Mutating a nanobody against an Hpt domain-containing protein from Eisenbergiella tayi

The target is an Hpt domain-containing protein from Eisenbergiella tayi, and the chain used here may be only one domain of it: MKFLKMVLKDTSFKDLCDAMEEQDYEKAFRAVHTLKGVLLNLGLTVQGRYAAALTEALRGRQENEEIKPLFTQLVSSYGEMCSAIKELAETSETGGIQNG

The binder is a nanobody, and this starting sequence is the first baseline: EVKLVESGGGLVQPGGSLRLSCAASGSLSNFLAIGWYRQTPGKQRDLVADIVGGYKKNYGDSVKGRFTISRDNTKNTVYLQMNSLKPEDTAVYYCYGELFDLDEYWGQGTQVTVSS

Modelled complex:
Amino acid sequence: MKFLKMVLKDTSFKDLCDAMEEQDYEKAFRAVHTLKGVLLNLGLTVQGRYAAALTEALRGRQENEEIKPLFTQLVSSYGEMCSAIKELAETSETGGIQNG
Amino acid sequence: EVKLVESGGGLVQPGGSLRLSCAASGSLSNFLAIGWYRQTPGKQRDLVADIVGGYKKNYGDSVKGRFTISRDNTKNTVYLQMNSLKPEDTAVYYCYGELFDLDEYWGQGTQVTVSS
């Protein structure tokens, strides 16, 4: 599956998570800006919209009250996407048994 | 290679408290998700709590308000503070980690017993 391989190879979400933990908002902006492009190019419009909103909140490279709620929304949506991808991969290989 | 080692399980009275620890062999920043599942005999493992992306904390419905997940990145350790324990919390508790490449790792489990 082409888009599965691209999602698994993309490091921008991990880079965003690292930057948010470090409170490095320049790094966070660059990571989420890249992630937005990746998500929209793959047609993941829900996740892409959350990434776009967070990109705008981070444009000033300073902490503000919008960043953490938007990051939480993106993380939740991205996690759901990852769960769906894993389910598809397992269904293709082993007949859909549960994770773990 | 990722390893997850649980500790802190044991016997506790109803209403009591217990803190579980999960030591990871590497940086916690490597995990998309890390946290705790529990299993009673004959049942599937159920989510107790996890942290996704280092920020989003999730809890199973039956433990909300009683359990708190936290982490210490300097010790590469995730904690589960369990308060107001009930007999139905008796289970084997497993540390669980999922990397950003979606590989999954499980600890060996630690028994928690709440005597009725």

Every structure and every binding outcome below was computed, not measured, so any of them may be mistaken. Residue numbers simply count along each chain as shown, not by an antibody scheme.

The first variant carried two mutations, L to N at position 32 in CDR1 and Y to F at position 55 in CDR2. In the baseline, the binder's L32 sat against the target's F13 and C82, while Y55 lay on K68 and F71. Binding to the target after the two mutations was predicted to be reduced, tentatively. Neither new side chain could be placed with confidence, so there are no new contacts to read. A polar N is a poor match for F13, which may be part of the reason, but the pair can't be separated. The baseline stayed as it was.

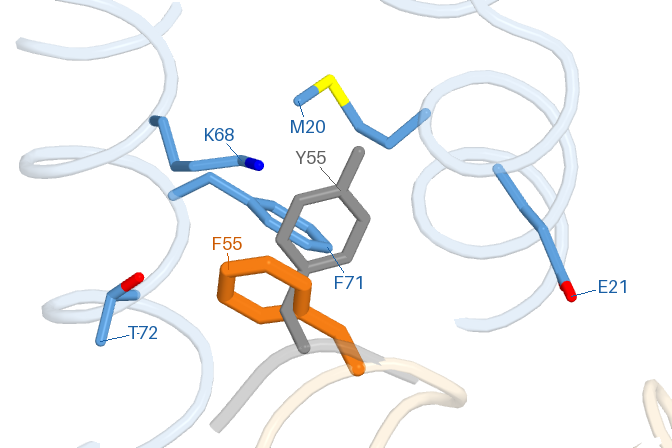
Close-up of Y to F at position 55, with the old side chain in gray, the new one in orange and the target's M20, E21, K68, F71 and T72 in blue. Here and below, any dashes link polar atoms that lie close in one sampled model; the description keeps to bonds found in a majority of the models.

Next came Y to F at position 55 again, this time with K to I at position 56, its CDR2 neighbor. The binder's Y55 still covered K68 and F71 on the target, and K56 rested on T72. With both mutations, the hold of the binder on the target was predicted to loosen. Again the model gave no trustworthy placement for either residue. I can't form a hydrogen bond through its side chain, and F has lost the hydroxyl of Y, so lost polarity is a possible cause, though not one the contacts confirm. The baseline was kept.

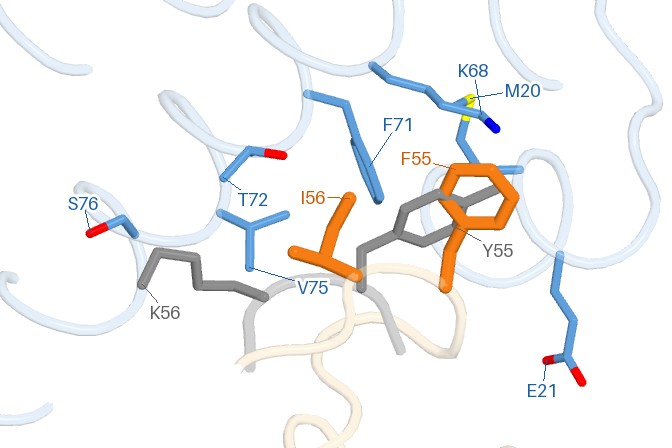
Close-up of Y to F at position 55 and K to I at position 56, with the target's M20, E21, K68, F71, T72, V75 and S76.

The third variant paired S to Y at position 29 with N to D at position 30, both in CDR1. The old S29 made only slight contact with the target's K14 and D18, and N30 only grazed K14. The interaction made by this variant was predicted to keep roughly the strength of the baseline. Y29 now lay against E21, while D30 still did little more than graze K14. An uncharged ring beside an acidic residue probably offers little, which would fit the flat result. The variant was not carried forward.

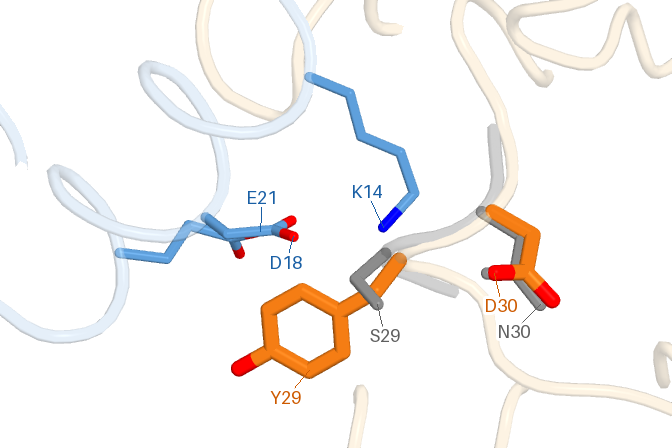
Close-up of S to Y at position 29 and N to D at position 30, with the target's K14, D18 and E21.

Position 29 was then tried alone, with S to R. The starting point was the same small S, lightly touching K14 and D18. The target was predicted to associate with this variant more readily than with the baseline. R29 lay along E21 and formed salt bridges with both E21 and E22. The likely reason is charge: a positive side chain suits an acidic patch of the target. This variant became the new baseline, so R29 was carried forward.

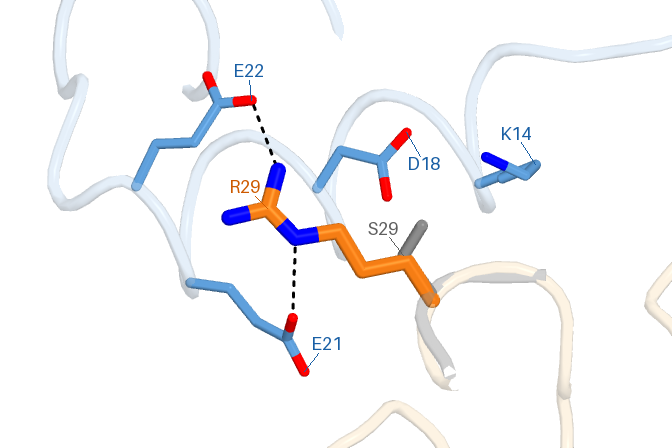
Close-up of S to R at position 29, with the target's K14, D18, E21 and E22.

The next variant combined G to F at position 53 in CDR2 with D to N at position 101 in CDR3. G53 came close to the target's C17, F71 and V75 without resting firmly on any of them, and D101 made slight contact with L8. There was reason to expect that the two mutations together made binding to the target much weaker. Neither new residue had a reliable placement. G has no side chain, so a bulky F may not have fitted there, but D101N was changed too and its share is unknown. The baseline did not move.

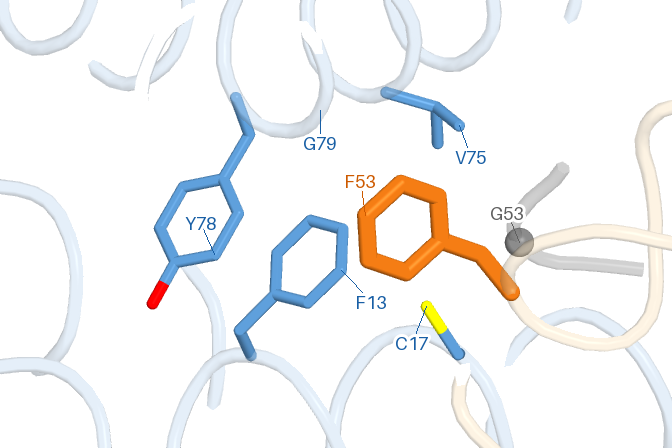
Close-up of G to F at position 53, with the target's F13, C17, V75, Y78 and G79.

A single mutation followed, Y to F at position 96 in CDR3. Y96 had only a light contact with the target's K86. For binding to the target, the mutation was predicted to be inconsequential. F96 kept no steady contact. Nearby, the backbone of the binder's L102 gained a hydrogen bond to K86 while E98 stopped resting on that same lysine, and this exchange may be why little changed overall. The baseline was retained.

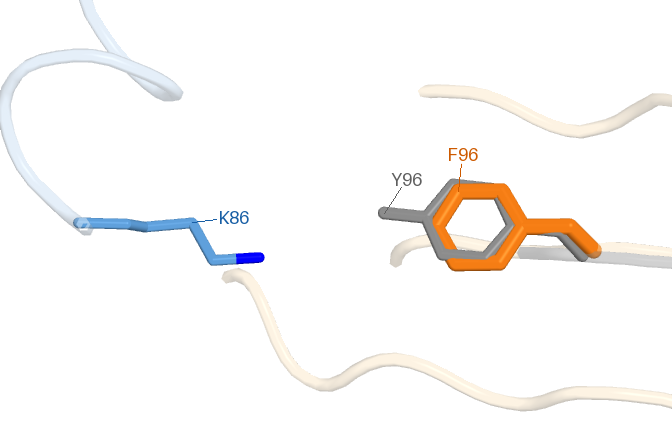
Close-up of Y to F at position 96, with the target's K86.

Then came E to R at position 98, also in CDR3. E98 lay against the target's K86 and formed a salt bridge with it. Binding to the target after this mutation was predicted to be improved, tentatively. R98 made a hydrogen bond to S83 instead, and the backbone of L102 gained one to K86. Against that, the salt bridge from the binder's E104 to K86 was lost along with E98's own. On charge alone this looks like a poor trade, so the contacts don't really explain the gain. The variant became the new baseline, with R98 in place.

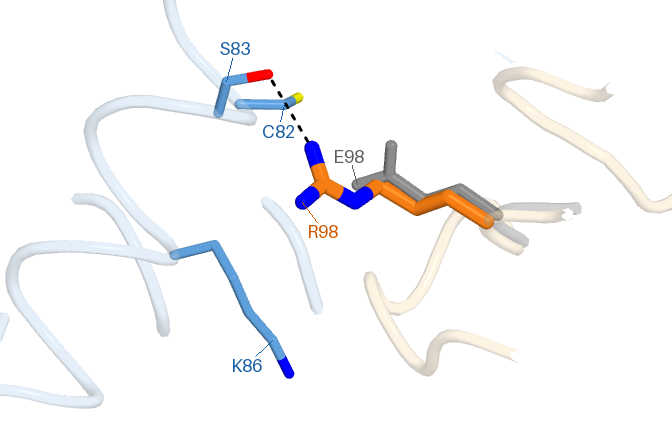
Close-up of E to R at position 98, with the target's C82, S83 and K86.

Position 53 was revisited on its own, G to M. The G in the baseline still sat close to C17, F71 and V75 with only light contact. With this mutation, the hold of the binder on the target was predicted to loosen greatly. M53 had no dependable placement. Since M is hydrophobic and flexible, size is the more likely problem than polarity: there may be no room for a long side chain where G approaches the target. The baseline stayed.

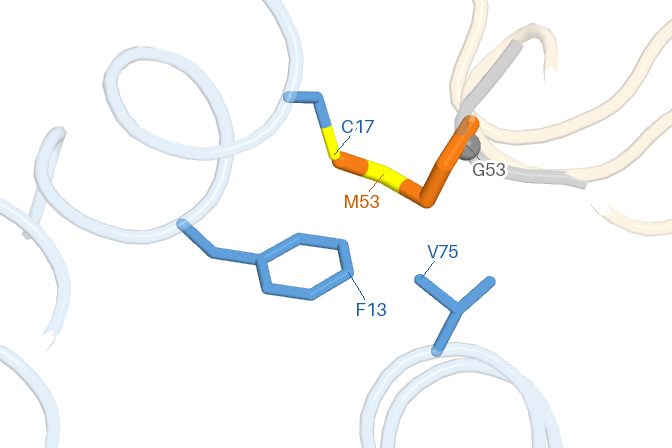
The G to M variant at position 53 laid onto the earlier design's pose, with the target's F13, C17 and V75.

The next variant joined K to L at position 57 in CDR2 with E to D at position 104 in CDR3. K57 had no steady contact with the target. E104 rested on K86 but also sat near E90, another negative charge. The interaction made by this variant was predicted to gain strength over the baseline. L57 still touched nothing steadily, while D104 formed a salt bridge with K86. The shorter acid may pair with the lysine while avoiding E90, but the two mutations were not tested apart. Both were carried forward in the new baseline.

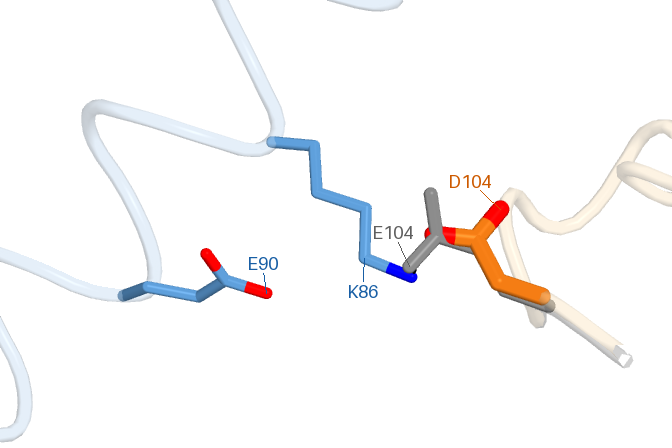
Close-up of E to D at position 104, with the target's K86 and E90.

Y to N at position 55 and L to M at position 102 were tried together. Y55 covered K68, F71 and T72 on the target, and L102 in CDR3 packed against V7, C82 and K86, with its backbone hydrogen-bonded to K86. The target was predicted to associate with this variant far less readily than with the baseline. Yet most contacts survived: N55 stayed on K68 and F71 and gained a hydrogen bond to T72, and M102 touched L8 in place of V7 and kept the backbone bond. N is a weaker hydrophobic partner for F71, but the contacts don't account for so large a loss. The baseline was unchanged.

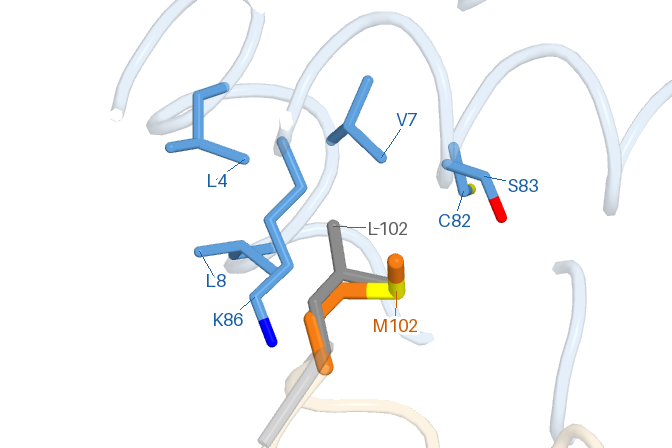
Close-up of L to M at position 102, with the target's L4, V7, L8, C82, S83 and K86.

Position 29 came up again, now R to Y. R29 lay on the target's E21 and held a salt bridge with E22. There was reason to expect that this mutation made binding to the target much weaker. The model gave no firm position for Y29. Y can't replace the positive charge facing those acids, which is a plausible cause, though the size of the drop is more than that alone can explain. R29 stayed in the baseline.

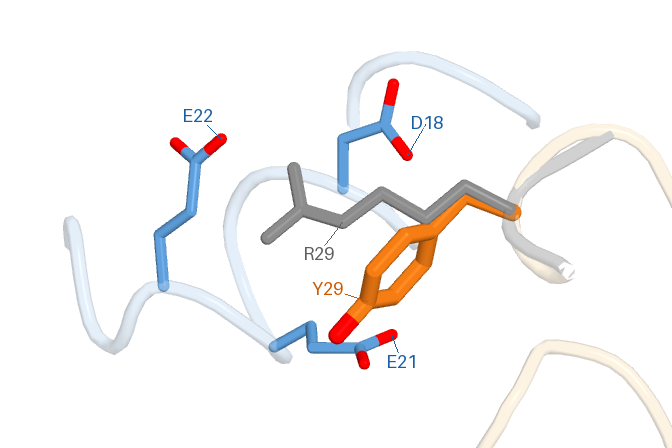
The R to Y variant at position 29 laid onto the earlier design's pose, with the target's D18, E21 and E22.

R to F at position 29 was then combined with L to I at position 32, two changes in CDR1. R29 had the same contacts with E21 and E22, and L32 was packed on F13 and C82. For binding to the target, the pair was predicted to be very harmful. Neither F29 nor I32 could be placed reliably. F also lacks the charge that suits the acidic patch, but I32 may have contributed as well. The baseline was kept.

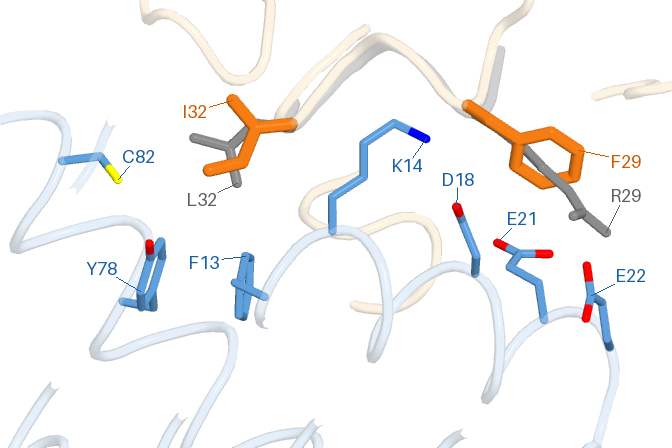
Close-up of R to F at position 29 and L to I at position 32, with the target's F13, K14, D18, E21, E22, Y78 and C82.

Next was V to M at position 52 in CDR2, where V52 rested on the target's V75. Binding to the target after this mutation was predicted to be about unchanged, tentatively. M52 stayed on V75 and reached G79 too. One hydrophobic side chain had replaced another, which probably explains why so little shifted. The variant was not carried forward.

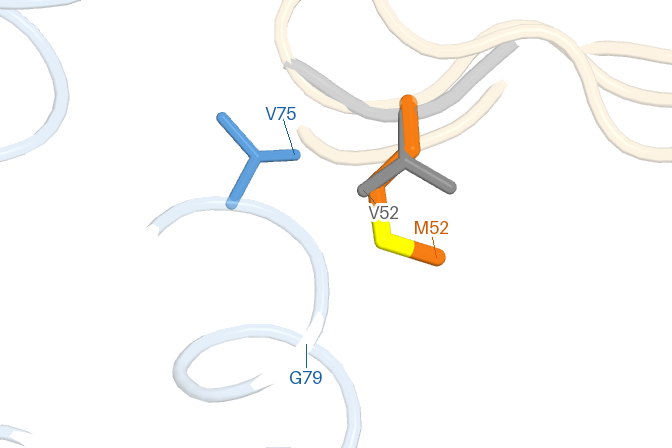
Close-up of V to M at position 52, with the target's V75 and G79.

Position 52 then went from V to W, together with Y to V at position 55. As before, V52 touched V75, and Y55 covered K68, F71 and T72. With these mutations, the hold of the binder on the target was predicted to tighten. W52 spread over S76, G79 and E80, V55 kept all of Y55's contacts and added V75, and the binder's K56 now rested on S76 as well. The large W probably covers more of the target while the smaller V still fills the hydrophobic spot, but the two were never separated. Both entered the new baseline.

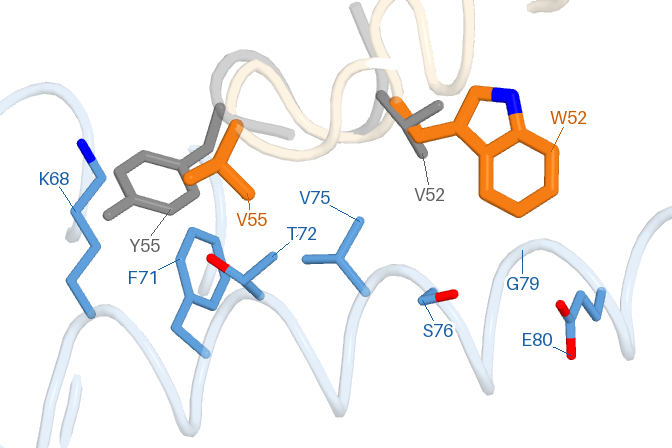
Close-up of V to W at position 52 and Y to V at position 55, with the target's K68, F71, T72, V75, S76, G79 and E80.

The following variant had G to R at position 54 in CDR2, where G54 just reached the target's E21. The interaction made by this variant was predicted to keep about the strength of the baseline. R54 gained a good deal: salt bridges with D18 and E21, packing on C17 and D18, and a side-chain hydrogen bond to the backbone of C17. It also sat near the positive K14, while R29 no longer packed on E21 and V55 came off K68. Those costs may have cancelled the gains. G54 remained in the baseline.

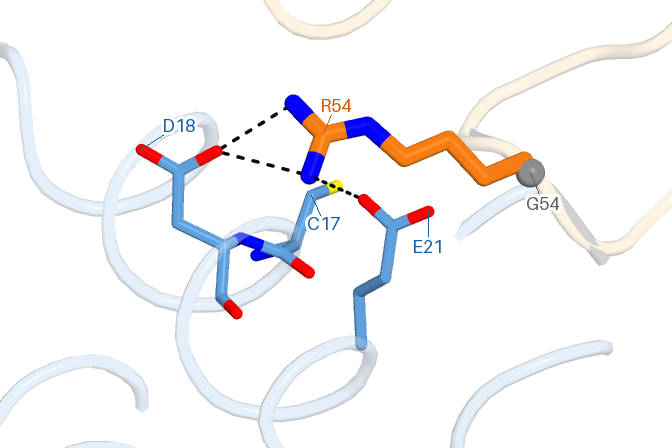
Close-up of G to R at position 54, with the target's C17, D18 and E21.

L to N at position 32 returned, paired with G to A at position 54. L32 was still packed on F13 and C82, and G54 still had its faint contact with E21. The target was predicted to associate with this variant less readily than with the baseline. N32 made only glancing contact with F13, Y78 and C82, A54 was much like G54, and V55 lost its packing on K68 and T72. Polar N probably suits this hydrophobic spot badly, though A54 can't be cleared of blame. The baseline held.

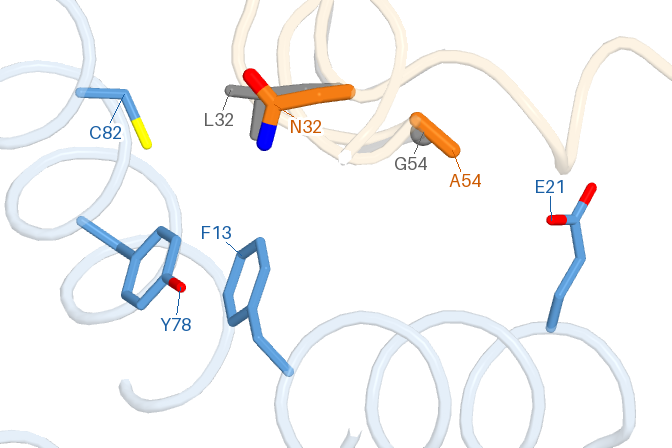
Close-up of L to N at position 32 and G to A at position 54, with the target's F13, E21, Y78 and C82.

Position 54 was then changed alone, G to I, starting from the same light touch on E21. There was reason to expect that this mutation made binding to the target weaker. I54 did pack on E21, so contact increased. A hydrophobic side chain against a charged acid is a poor pairing, which may be why the extra contact didn't help. The baseline was retained.

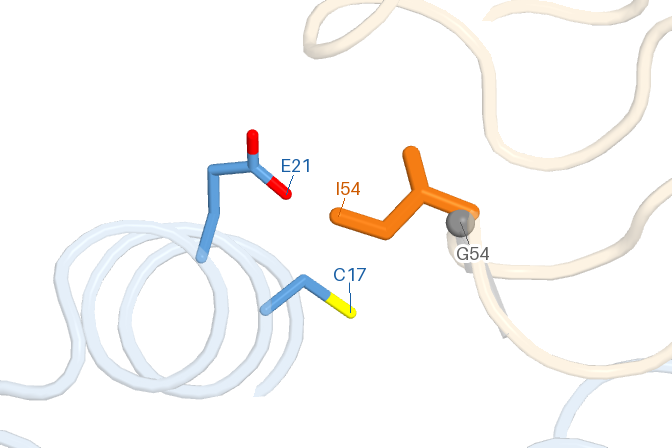
Close-up of G to I at position 54, with the target's C17 and E21.

L to I at position 32 was next combined with F to L at position 100 in CDR3. L32 packed on F13 and C82, and F100 lay across F13, K14 and C17. For binding to the target, the pair was predicted to be badly harmful. Neither new residue had a believable placement. L lacks the aromatic ring that F100 set against F13, a possible cause, but the two changes can't be told apart. The baseline stayed.

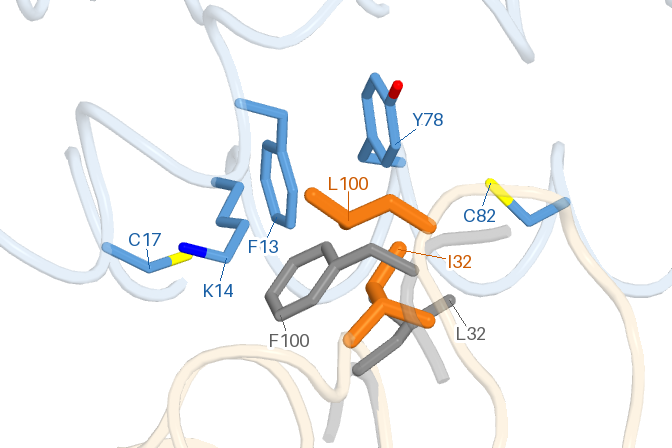
Close-up of F to L at position 100 and L to I at position 32, with the target's F13, K14, C17, Y78 and C82.

Position 100 was also tried alone, F to K, with F100 again on F13, K14 and C17. Binding to the target after this mutation was predicted to be greatly reduced, tentatively. K100 had no dependable position. The mutation swaps a hydrophobic ring for a positive charge in a spot lined by F13 and the positive K14, which is a likely reason for the loss. The baseline was left as it stood.

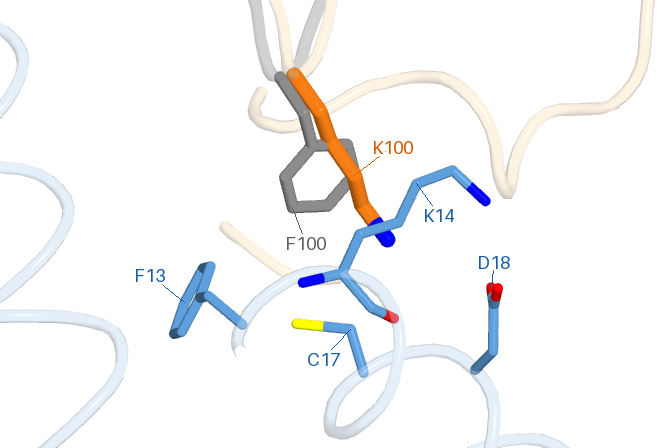
The F to K variant at position 100 laid onto the earlier design's pose, with the target's F13, K14, C17 and D18.

That leaves the W52 and V55 variant as the best design overall. It carries R29, W52, V55, L57, R98 and D104, and its binding was predicted to be far stronger than that of the starting nanobody: EVKLVESGGGLVQPGGSLRLSCAASGSLRNFLAIGWYRQTPGKQRDLVADIWGGVKLNYGDSVKGRFTISRDNTKNTVYLQMNSLKPEDTAVYYCYGRLFDLDDYWGQGTQVTVSS

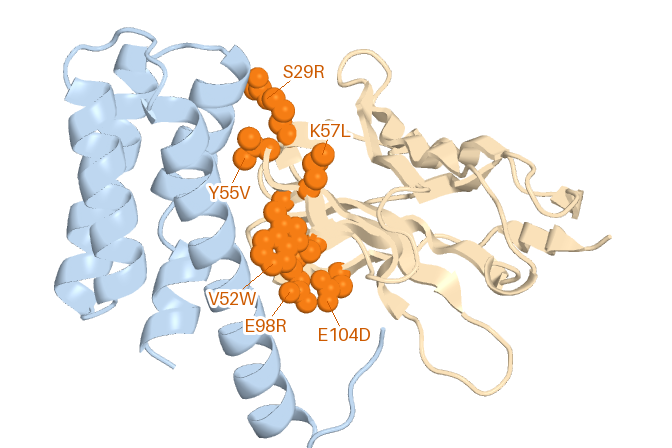
The whole final complex, with the target in pale blue, the binder in pale orange and the side chains that differ from the start as orange spheres.

As for what this target wants from a binder, the predictions favor a positive side chain at position 29, facing the acids D18, E21 and E22. R was the best there, and the aromatic replacements either did nothing for the starting S or came with a large loss once R was in place. The framework residues R71 and N73 also hold E21 in the final model, and neither was ever varied.

The predictions also favor a hydrophobic core around the target's F13 and C82. Keep F at position 100, since K alone was predicted to be very damaging and L did badly in company. Keep L at position 32, where N and I appeared only in losing pairs. L102 belongs to the same surface, but its one replacement came with a change at position 55, so the evidence is thin.

In CDR2, W at position 52 with V at position 55 is the favored combination over F71, V75 and G79, with no way to say which matters more. M at position 52 was neutral. F and N at position 55 did poorly, always alongside another change. Leave G at position 53, where M alone was predicted to cost a great deal. At position 54, G is also the safe choice: R only matched it and I was worse.

Near K86, an acid at position 104 is favored, with D doing well alongside L57. R at position 98 was a predicted gain on its own, but its contacts don't say clearly why, so treat it as an observation and not a rule.